# Reading a Nanobody Interface on the Toxin RelE

The target is the addiction module toxin RelE from Bifidobacteriaceae.

Target sequence: MPKPPFYSPIYLRDVKKYKQKHYDIEQVINIVRLICNGADSRELATYRDHILKGSYKGVHELHVSADVLLLYQVKEDCIIFLRLGSHDDLF

Starting nanobody, numbered sequentially along the chain: EVQLVESGGGLVQPGGSLRLSCAASGGTSDDTVDGWFRQAPGKEREFVAAIALLLDITAYADSVKGRFTISADNSKNTAYLQMNSLKPEDTAVYYCAKVGDDGDLDWGQGTLVTVSS

Every structure and every effect described here was worked out by computer from modelled interfaces, not measured by experiment.

## CDR1 and CDR3

Q: The template is always the best design so far, and at first it is the starting nanobody. This round makes D34M + D104N, one substitution in CDR1 and one in CDR3. Does predicted binding get stronger or weaker?

A: Predicted binding is weaker, so the template stays as it is. In the template, binder Asp34 rests against target Phe6, and binder Asp104 forms a salt bridge with target Lys75. The variant has no reliably modelled placement, so its new contacts are unknown. Methionine is bulkier than aspartate and may fit poorly at 34, but the two changes cannot be separated.

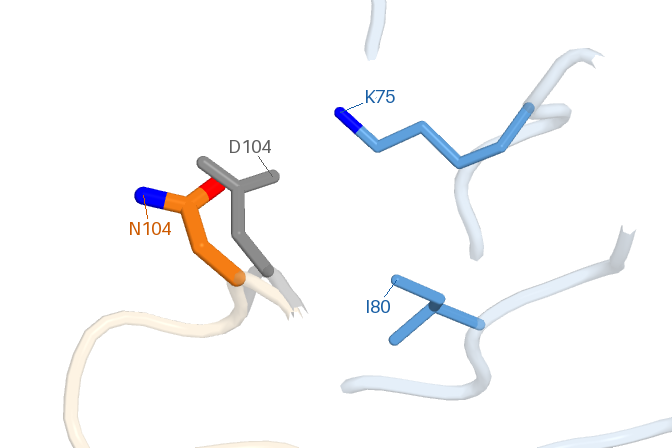
Close-up of D104N, with the old side chain in gray, the new one in orange, and target residues Lys75 and Ile80 in blue. Only one of the repeated predictions is pictured each time, with dashes for its possible hydrogen bonds; the text follows the consensus of the predictions, so the two can differ.

Q: G103D gives CDR3 a side chain where glycine has none. What does it do?

A: This substitution is predicted to improve binding, and Asp103 joins the template. Gly103 only grazes target Gln73, Lys75, Ile80 and Leu82, while Asp103 settles against Leu82. Since nothing else changes, the gain belongs to this position, probably because there is now a side chain to make contact.

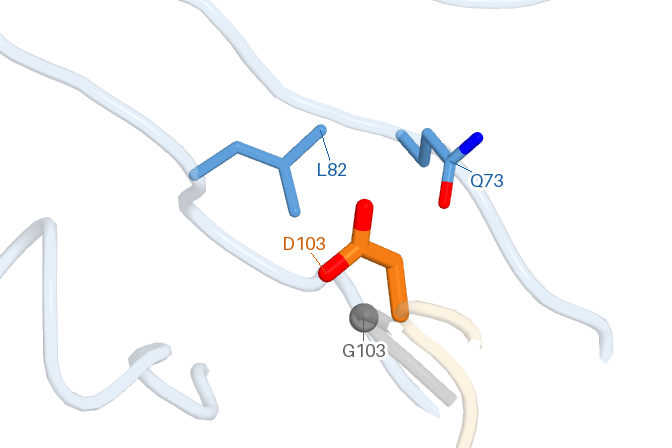
Close-up of G103D beside target residues Gln73 and Leu82.

## The inner part of CDR1, with CDR2

Q: The next round combines D34F + G35S in CDR1 with L54Y in CDR2. How does the trio fare?

A: It is predicted to impair binding severely, and the template is kept. Before the change, Asp34 packs against target Phe6, Gly35 just reaches the same residue, and Leu54 lies on target Leu12. The model cannot place the variant with confidence. All three new side chains are larger, so crowding is a plausible cause, but this round cannot say where.

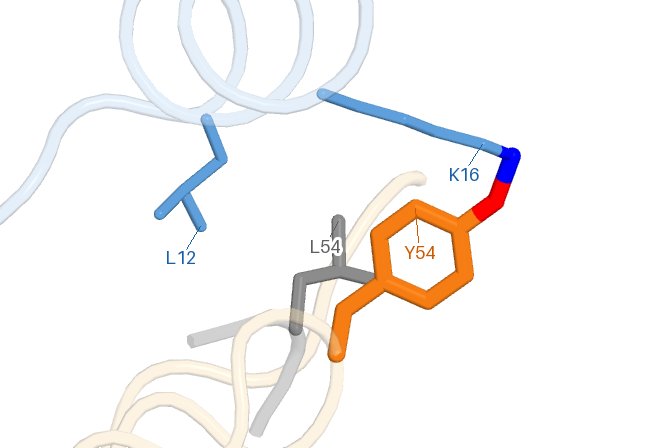
Close-up of L54Y with target residues Leu12 and Lys16.

Q: Now G35S is made alone. What happens when this CDR1 glycine gains a small side chain?

A: Predicted binding is much weaker, and Gly35 stays. The glycine makes only slight contact with target Phe6, and the serine variant again lacks a trustworthy pose. As a single substitution, it shows that position 35 is sensitive in its own right, perhaps because there is little room for a side chain. It could also account for much of the previous round's loss.

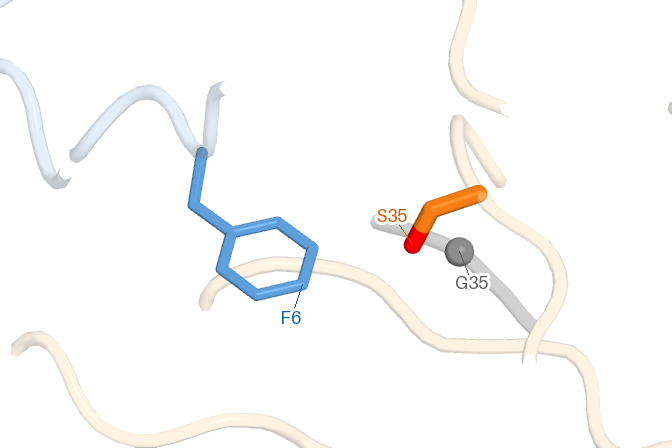
Close-up of G35S near target residue Phe6.

## Across the three loops

Q: D30N, L55P and L105G change one residue in each CDR. What should we expect of D30N + L55P + L105G?

A: A large predicted loss of binding, so none is carried forward. In the template, Asp30 packs on target Pro9 and forms a salt bridge with target Arg13. Leu55 covers Tyr7, Leu12 and Val15, and Leu105 covers Phe6, Cys78 and Ile80. The variant's pose is too uncertain to read. Together the substitutions remove one charge and two large greasy side chains, which may explain the loss without dividing the blame.

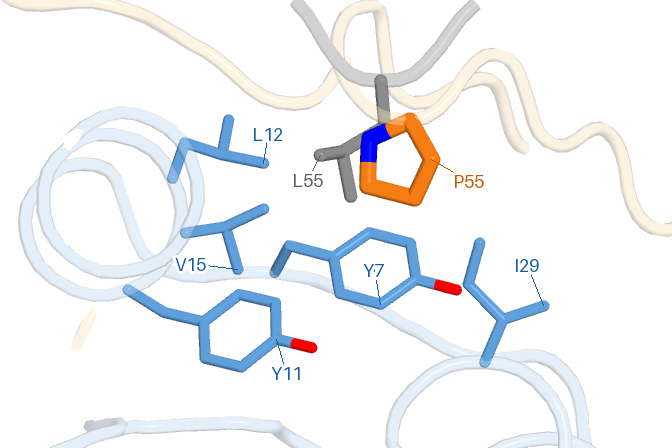
Close-up of L55P with target residues Tyr7, Tyr11, Leu12, Val15 and Ile29.

Q: D34I + V99Q + D104M alters one CDR1 residue and two in CDR3. Is the template improved?

A: No: the combination is predicted to impair binding strongly, and the template is unchanged. Val99 packs against target Phe6, Tyr7, Ser8 and Ile80, Asp104 pairs with Lys75, and Asp34 touches Phe6. No dependable pose shows what replaces these contacts. Polar glutamine is a poor match for the mostly greasy surroundings of Val99, though its share of the loss is unknown.

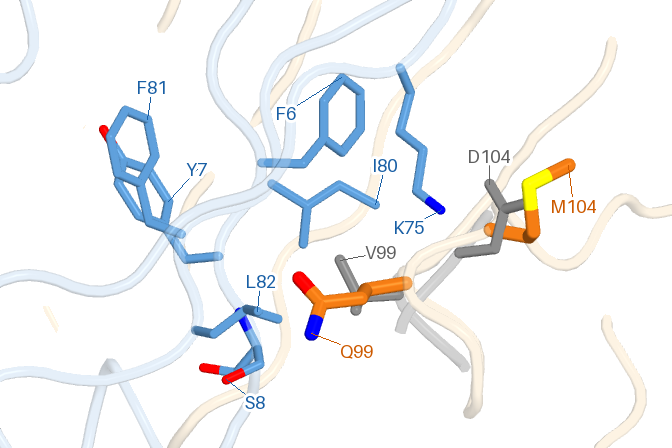
V99Q and D104M laid onto the earlier design's pose, with target residues Phe6, Tyr7, Ser8, Lys75, Ile80, Phe81 and Leu82.

Q: V33S + L55I + D104Q again touches all three loops. Which way does the prediction go?

A: Predicted binding is stronger, and all three substitutions enter the template. Val33 had no lasting target contact; Ser33 packs on target Phe6 and Tyr7, and its side chain hydrogen-bonds to the backbone of Tyr7. Ile55 keeps Leu55's contacts with Tyr7, Leu12 and Val15. Gln104 exchanges the salt bridge with Lys75 for a hydrogen bond, while Val99 loses its packing on Ile80. Serine's ability to hydrogen-bond may help, but the credit is shared.

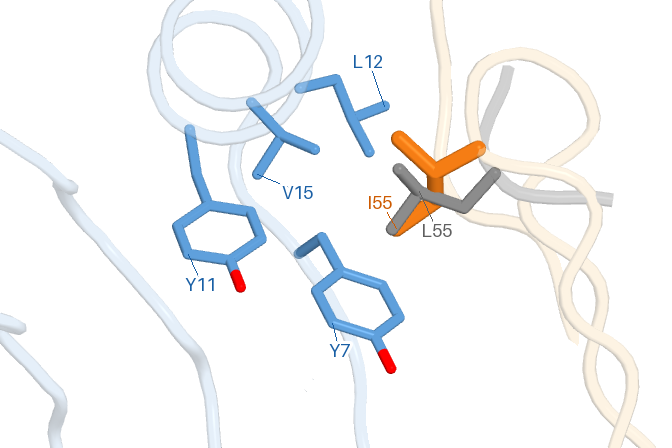
Close-up of L55I with target residues Tyr7, Tyr11, Leu12 and Val15.

Q: From this new template, S33E + D34E + L105P changes two neighbors in CDR1 and one residue in CDR3. What follows?

A: Binding is predicted to be far weaker, and the template holds. Ser33 contacts Phe6 and Tyr7 of the target, Asp34 only brushes Phe6, and Leu105 packs on Phe6 and Cys78. The variant cannot be placed reliably. Proline restricts the backbone, which may disturb CDR3, but the glutamates could matter equally.

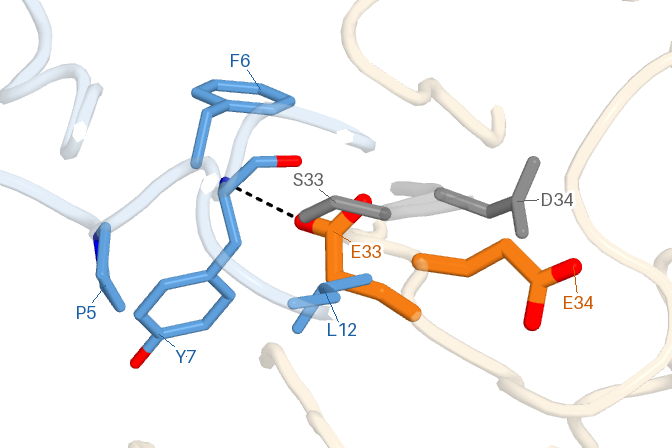
Close-up of S33E and D34E with target residues Pro5, Phe6, Tyr7 and Leu12.

## CDR1 and CDR2, with the start of CDR3

Q: S33E + I55L pairs a longer, charged CDR1 side chain with a return to leucine in CDR2. Better or worse?

A: Worse: predicted binding weakens, and Ser33 and Ile55 remain. Glu33 retains the packing on target Phe6 and Tyr7 and the hydrogen bond to Tyr7's backbone. Leu55 keeps Tyr7 and Val15 but loses Leu12. Elsewhere, Val99 regains Ile80 and Ala50 lets go of Phe6. These modest shifts do not clearly explain the result.

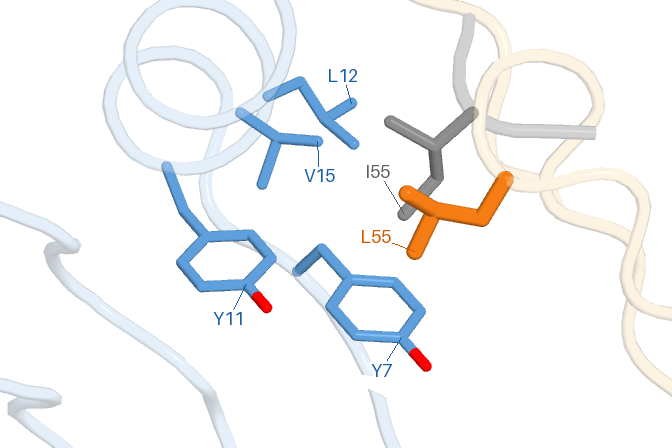
Close-up of I55L with target residues Tyr7, Tyr11, Leu12 and Val15.

Q: D31S + L54S + I55F reshapes the end of CDR1 and two adjacent CDR2 residues. Can the larger Phe55 make up for the smaller Ser54?

A: Apparently not, as the round is predicted to impair binding and the template stands. Ser31 gains packing on target Leu12, where Asp31 made only faint contacts. Leu54 had covered Leu12 and Lys16, but Ser54 holds nothing steadily. Phe55 keeps Leu12 and Val15 and gives up Tyr7, and Phe47 loses Phe6. Serine is probably too small and polar to replace leucine's packing, though the three effects remain mixed.

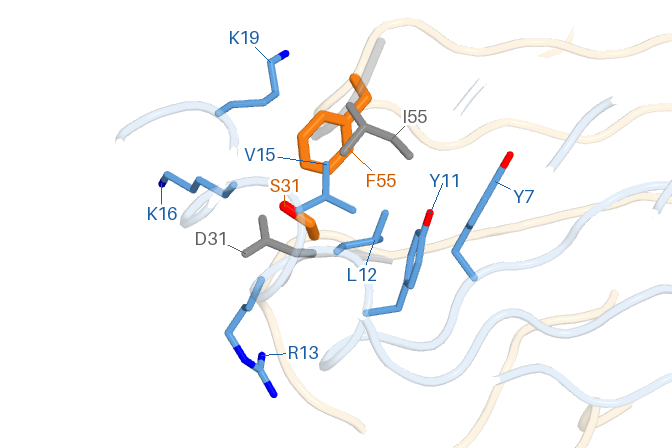
Close-up of D31S and I55F with target residues Tyr7, Tyr11, Leu12, Arg13, Val15, Lys16 and Lys19.

Q: S33W + A52I + A97F enlarges one residue in each CDR. Does more bulk help?

A: Predicted binding falls sharply, so the smaller residues are retained. Ser33 packs on target Phe6 and Tyr7 and hydrogen-bonds to Tyr7's backbone, Ala52 packs on Tyr7, and Ala97 lightly touches Phe6. The model finds no convincing arrangement for the variant. Crowding is the likely reason, with no way to tell which residue causes it.

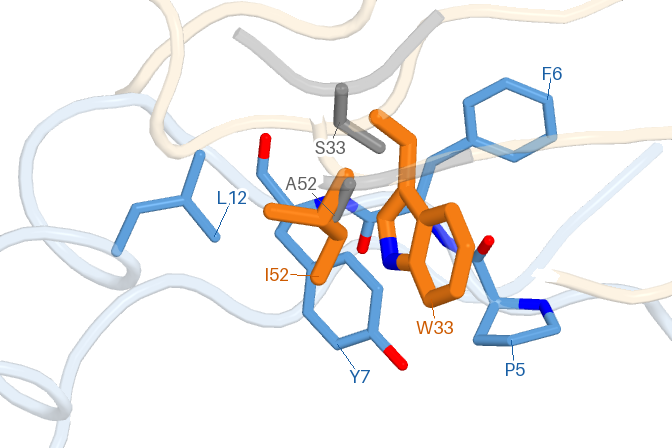
S33W and A52I laid onto the earlier design's pose, with target residues Pro5, Phe6, Tyr7 and Leu12.

Q: S33A + D34Y trims one CDR1 side chain and greatly enlarges the next. What is the outcome?

A: A much weaker predicted interface, and the template is not replaced. Ala33 still packs on target Tyr7 but loses Phe6 and the hydrogen bond. Tyr34, like Asp34, scarcely meets Phe6. Asp30 gains a salt bridge with Lys16 and Val99 gains Ile80, yet Phe47 loses Phe6 and Ile55 loses Leu12 and Val15. Tyrosine's bulk may disturb the surrounding packing, but the pair cannot be untangled.

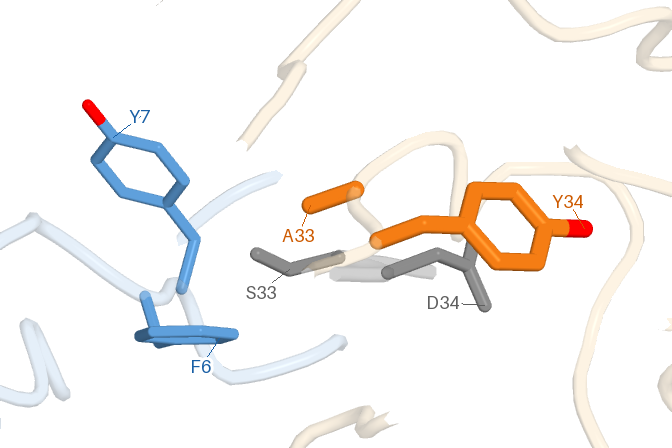
Close-up of S33A and D34Y with target residues Phe6 and Tyr7.

Q: D56G removes a charged side chain from CDR2. Does the target notice?

A: Hardly: predicted binding is about the same, and the template keeps Asp56. Neither residue makes a lasting contact with the target, which fits the absence of a clear effect.

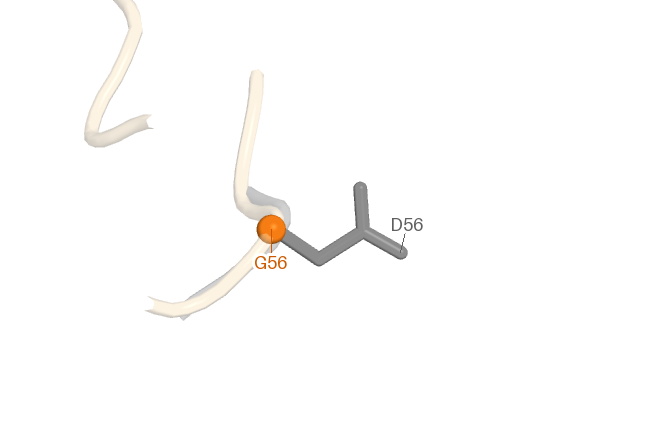
Close-up of D56G, where no target residue is close enough to be drawn.

Q: T32V + I57S swaps a polar CDR1 residue for a greasy one and does the reverse in CDR2. How does the pair do?

A: It is predicted to improve binding, and both substitutions join the template. Their own contacts are slight: Thr32 grazed target Leu12 and Val32 has no steady partner, while Ser57 touches Pro5 and Tyr7 lightly where Ile57 touched Tyr7. The larger shifts are elsewhere. Asp31 gains a salt bridge with Lys16, and Leu54 gains packing on Val15 and a backbone hydrogen bond to Lys19. Ser33 loses its hydrogen bond and packing on Tyr7, and Ile55 loses Leu12. The added charge pairing may help, but how the substitutions bring it about is unclear.

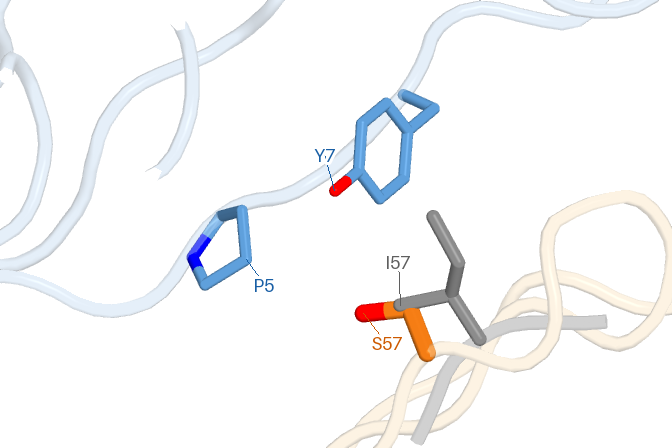
Close-up of I57S with target residues Pro5 and Tyr7.

## CDR3 and the tip of CDR1

Q: V99R + L105E puts two opposite charges into CDR3. Can a new charge pair repay the loss of greasy contacts?

A: Not here: binding is predicted to be far weaker, and Val99 and Leu105 stay. Arg99 gains a salt bridge with target Asp77 and keeps Phe6, but gives up Tyr7, Ser8 and Ile80. Glu105 loses Leu105's packing on Phe6, Cys78 and Ile80. Ser57 gains packing and a hydrogen bond with Tyr7, while Phe37 loses Asp77, Asp103 loses Leu82 and Gln104 loses Lys75. Charged side chains probably suit this greasy patch poorly.

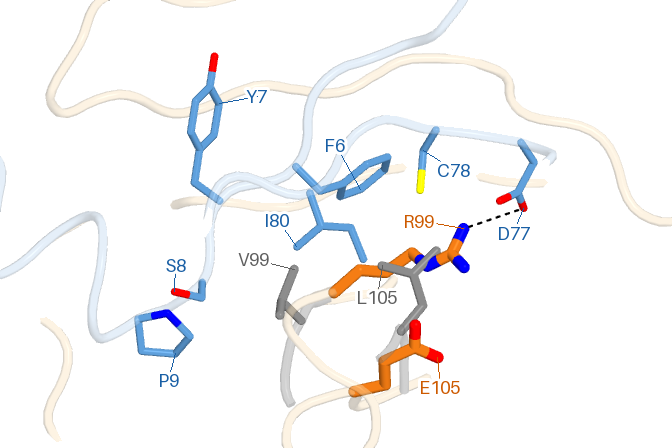
Close-up of V99R and L105E with target residues Phe6, Tyr7, Ser8, Pro9, Asp77, Cys78 and Ile80.

Q: D30T + D31Y + L105F removes two acids from CDR1 and puts an aromatic ring in CDR3. What is predicted?

A: A large loss of binding, leaving the template in place. Asp30 packs on and salt-bridges target Arg13, whereas Thr30 has no firm contact. Tyr31 replaces a salt bridge to Lys16 with a hydrogen bond, plus packing on Lys16 and Leu12. Phe105 keeps Phe6 and Cys78 but loses Ile80. Ser57 gains a hydrogen bond to Tyr7, and Leu54 loses Val15 and Lys16. Losing two negative charges opposite basic residues is a likely cost, though Phe105 may contribute.

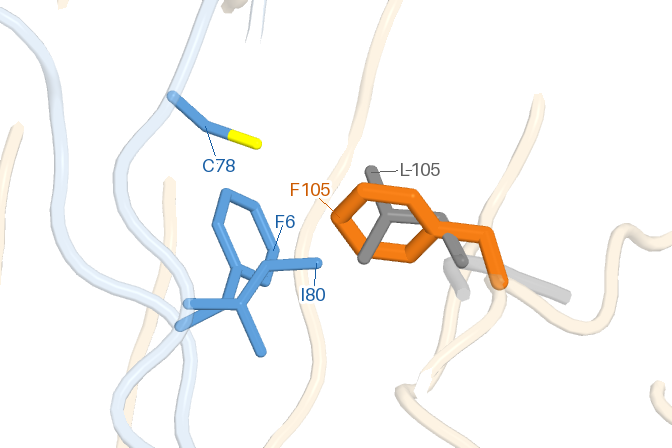
Close-up of L105F with target residues Phe6, Cys78 and Ile80.

## CDR1 with CDR2

Q: G35V + I55V places valine in both loops. Does the added contact surface help?

A: The pair is predicted to impair binding, and neither valine is kept. Val35 packs on target Phe6, which Gly35 only skimmed, and Val55 adds Val15 to Tyr7. Thr28 gains a backbone hydrogen bond to Arg13, Ser29 packs on Pro9, and Ser57 hydrogen-bonds to Tyr7. Against that, Phe37 loses Asp77, Phe47 loses Phe6 and Gln104 loses Lys75. Bulk at 35 may push neighboring contacts away, but Val55 changes too.

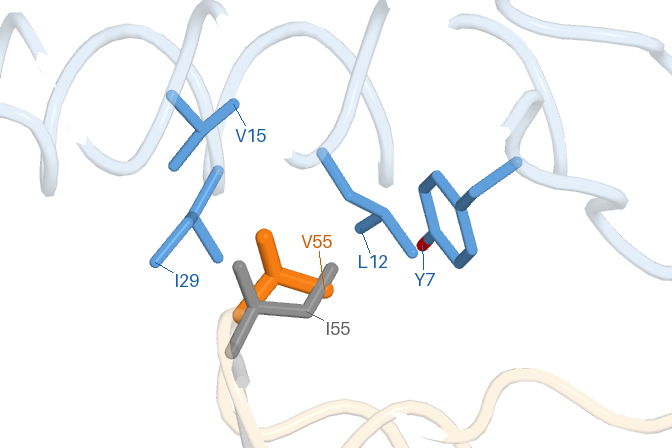
Close-up of I55V with target residues Tyr7, Leu12, Val15 and Ile29.

Q: S33F + G35T + L54I enlarges two CDR1 residues and changes the shape of a greasy CDR2 side chain. What now?

A: Predicted binding is much weaker, and the template survives intact. Ser33 only grazes target Tyr7 and Leu12, and Gly35 skims Phe6. Leu54 packs on Leu12, Val15 and Lys16, with a backbone hydrogen bond to Lys19. The variant's pose is not dependable. Added size at 35 is a reasonable suspect, given G35S alone, but the others may share the blame.

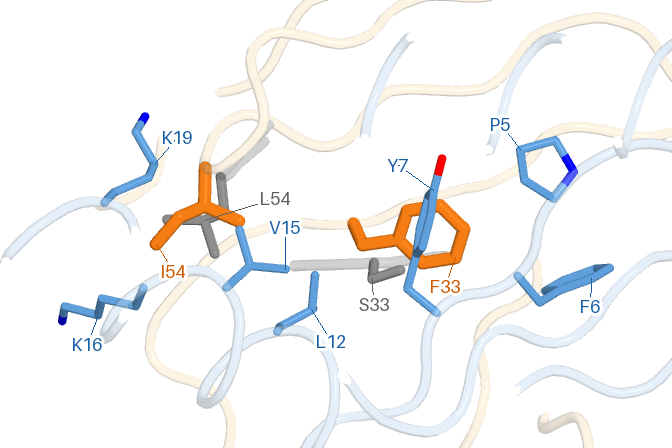
Close-up of S33F and L54I with target residues Pro5, Phe6, Tyr7, Leu12, Val15, Lys16 and Lys19.

Q: D30W + I55Q trades an acid for a large aromatic in CDR1 and a greasy residue for a polar one in CDR2. Do the new contacts pay off?

A: No, predicted binding is weaker and the template remains. Trp30 has no steady contact, so Asp30's packing and salt bridge with target Arg13 disappear. Gln55 packs on Tyr7, Tyr11 and Ile29 and hydrogen-bonds to both tyrosines, where Ile55 packs only on Tyr7. Leu105 loses Ile80. Neutral tryptophan cannot replace the charge pairing, a plausible reason why the richer contacts at 55 are not enough.

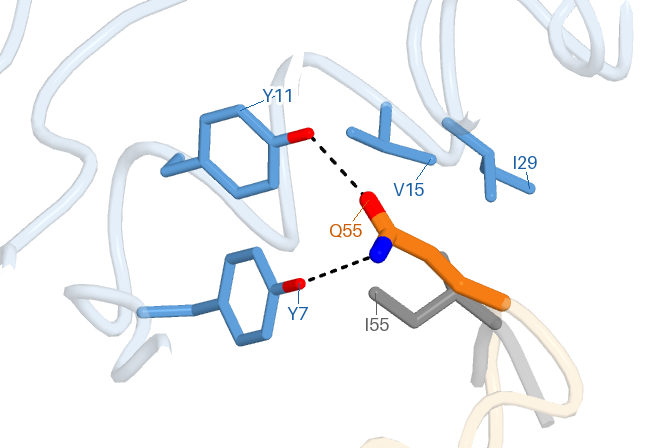
Close-up of I55Q with target residues Tyr7, Tyr11, Val15 and Ile29.

## The assembled design

The best design overall is the template formed by T32V + I57S, which also carries G103D and V33S + L55I + D104Q. Its predicted binding is far stronger than that of the starting nanobody.

Final nanobody: EVQLVESGGGLVQPGGSLRLSCAASGGTSDDVSDGWFRQAPGKEREFVAAIALLIDSTAYADSVKGRFTISADNSKNTAYLQMNSLKPEDTAVYYCAKVGDDDQLDWGQGTLVTVSS

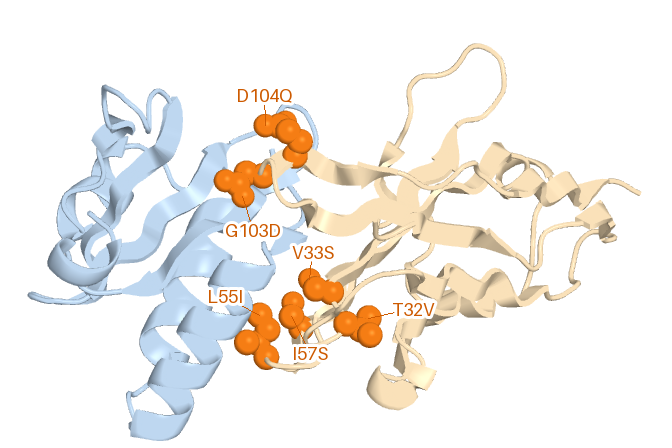
The whole final complex, with the target in pale blue, the binder in pale orange, and side chains that differ from the start as orange spheres.

## What this target wants from a binder

The predictions favor a greasy center with charged and polar contacts around it. In CDR3, Val99 and Leu105 cover target Phe6 and Ile80, and every round that replaces either one is predicted to be weaker, always alongside other changes. In CDR2, Leu54 packs on Leu12, Val15 and Lys16, while position 55 accepts leucine or isoleucine against Tyr7. The alternatives tried at both positions appear only in weaker combinations.

Around this center, the predictions favor acids at 30 and 31, facing Arg13 and Lys16, and glutamine at 104, facing Lys75. These lessons also rest on combined substitutions. Asp103 has firmer support, because it improves the prediction by itself.

Gly35 is best left alone: serine there is strongly unfavorable on its own, and the rounds with threonine or valine are also weaker. Larger residues at 34 are worth avoiding too, though none is tested singly. Position 56 looks free to vary, at least to glycine. Above all, a new contact is not a gain in itself: several rounds add hydrogen bonds, packing or a salt bridge and are still predicted to bind less well.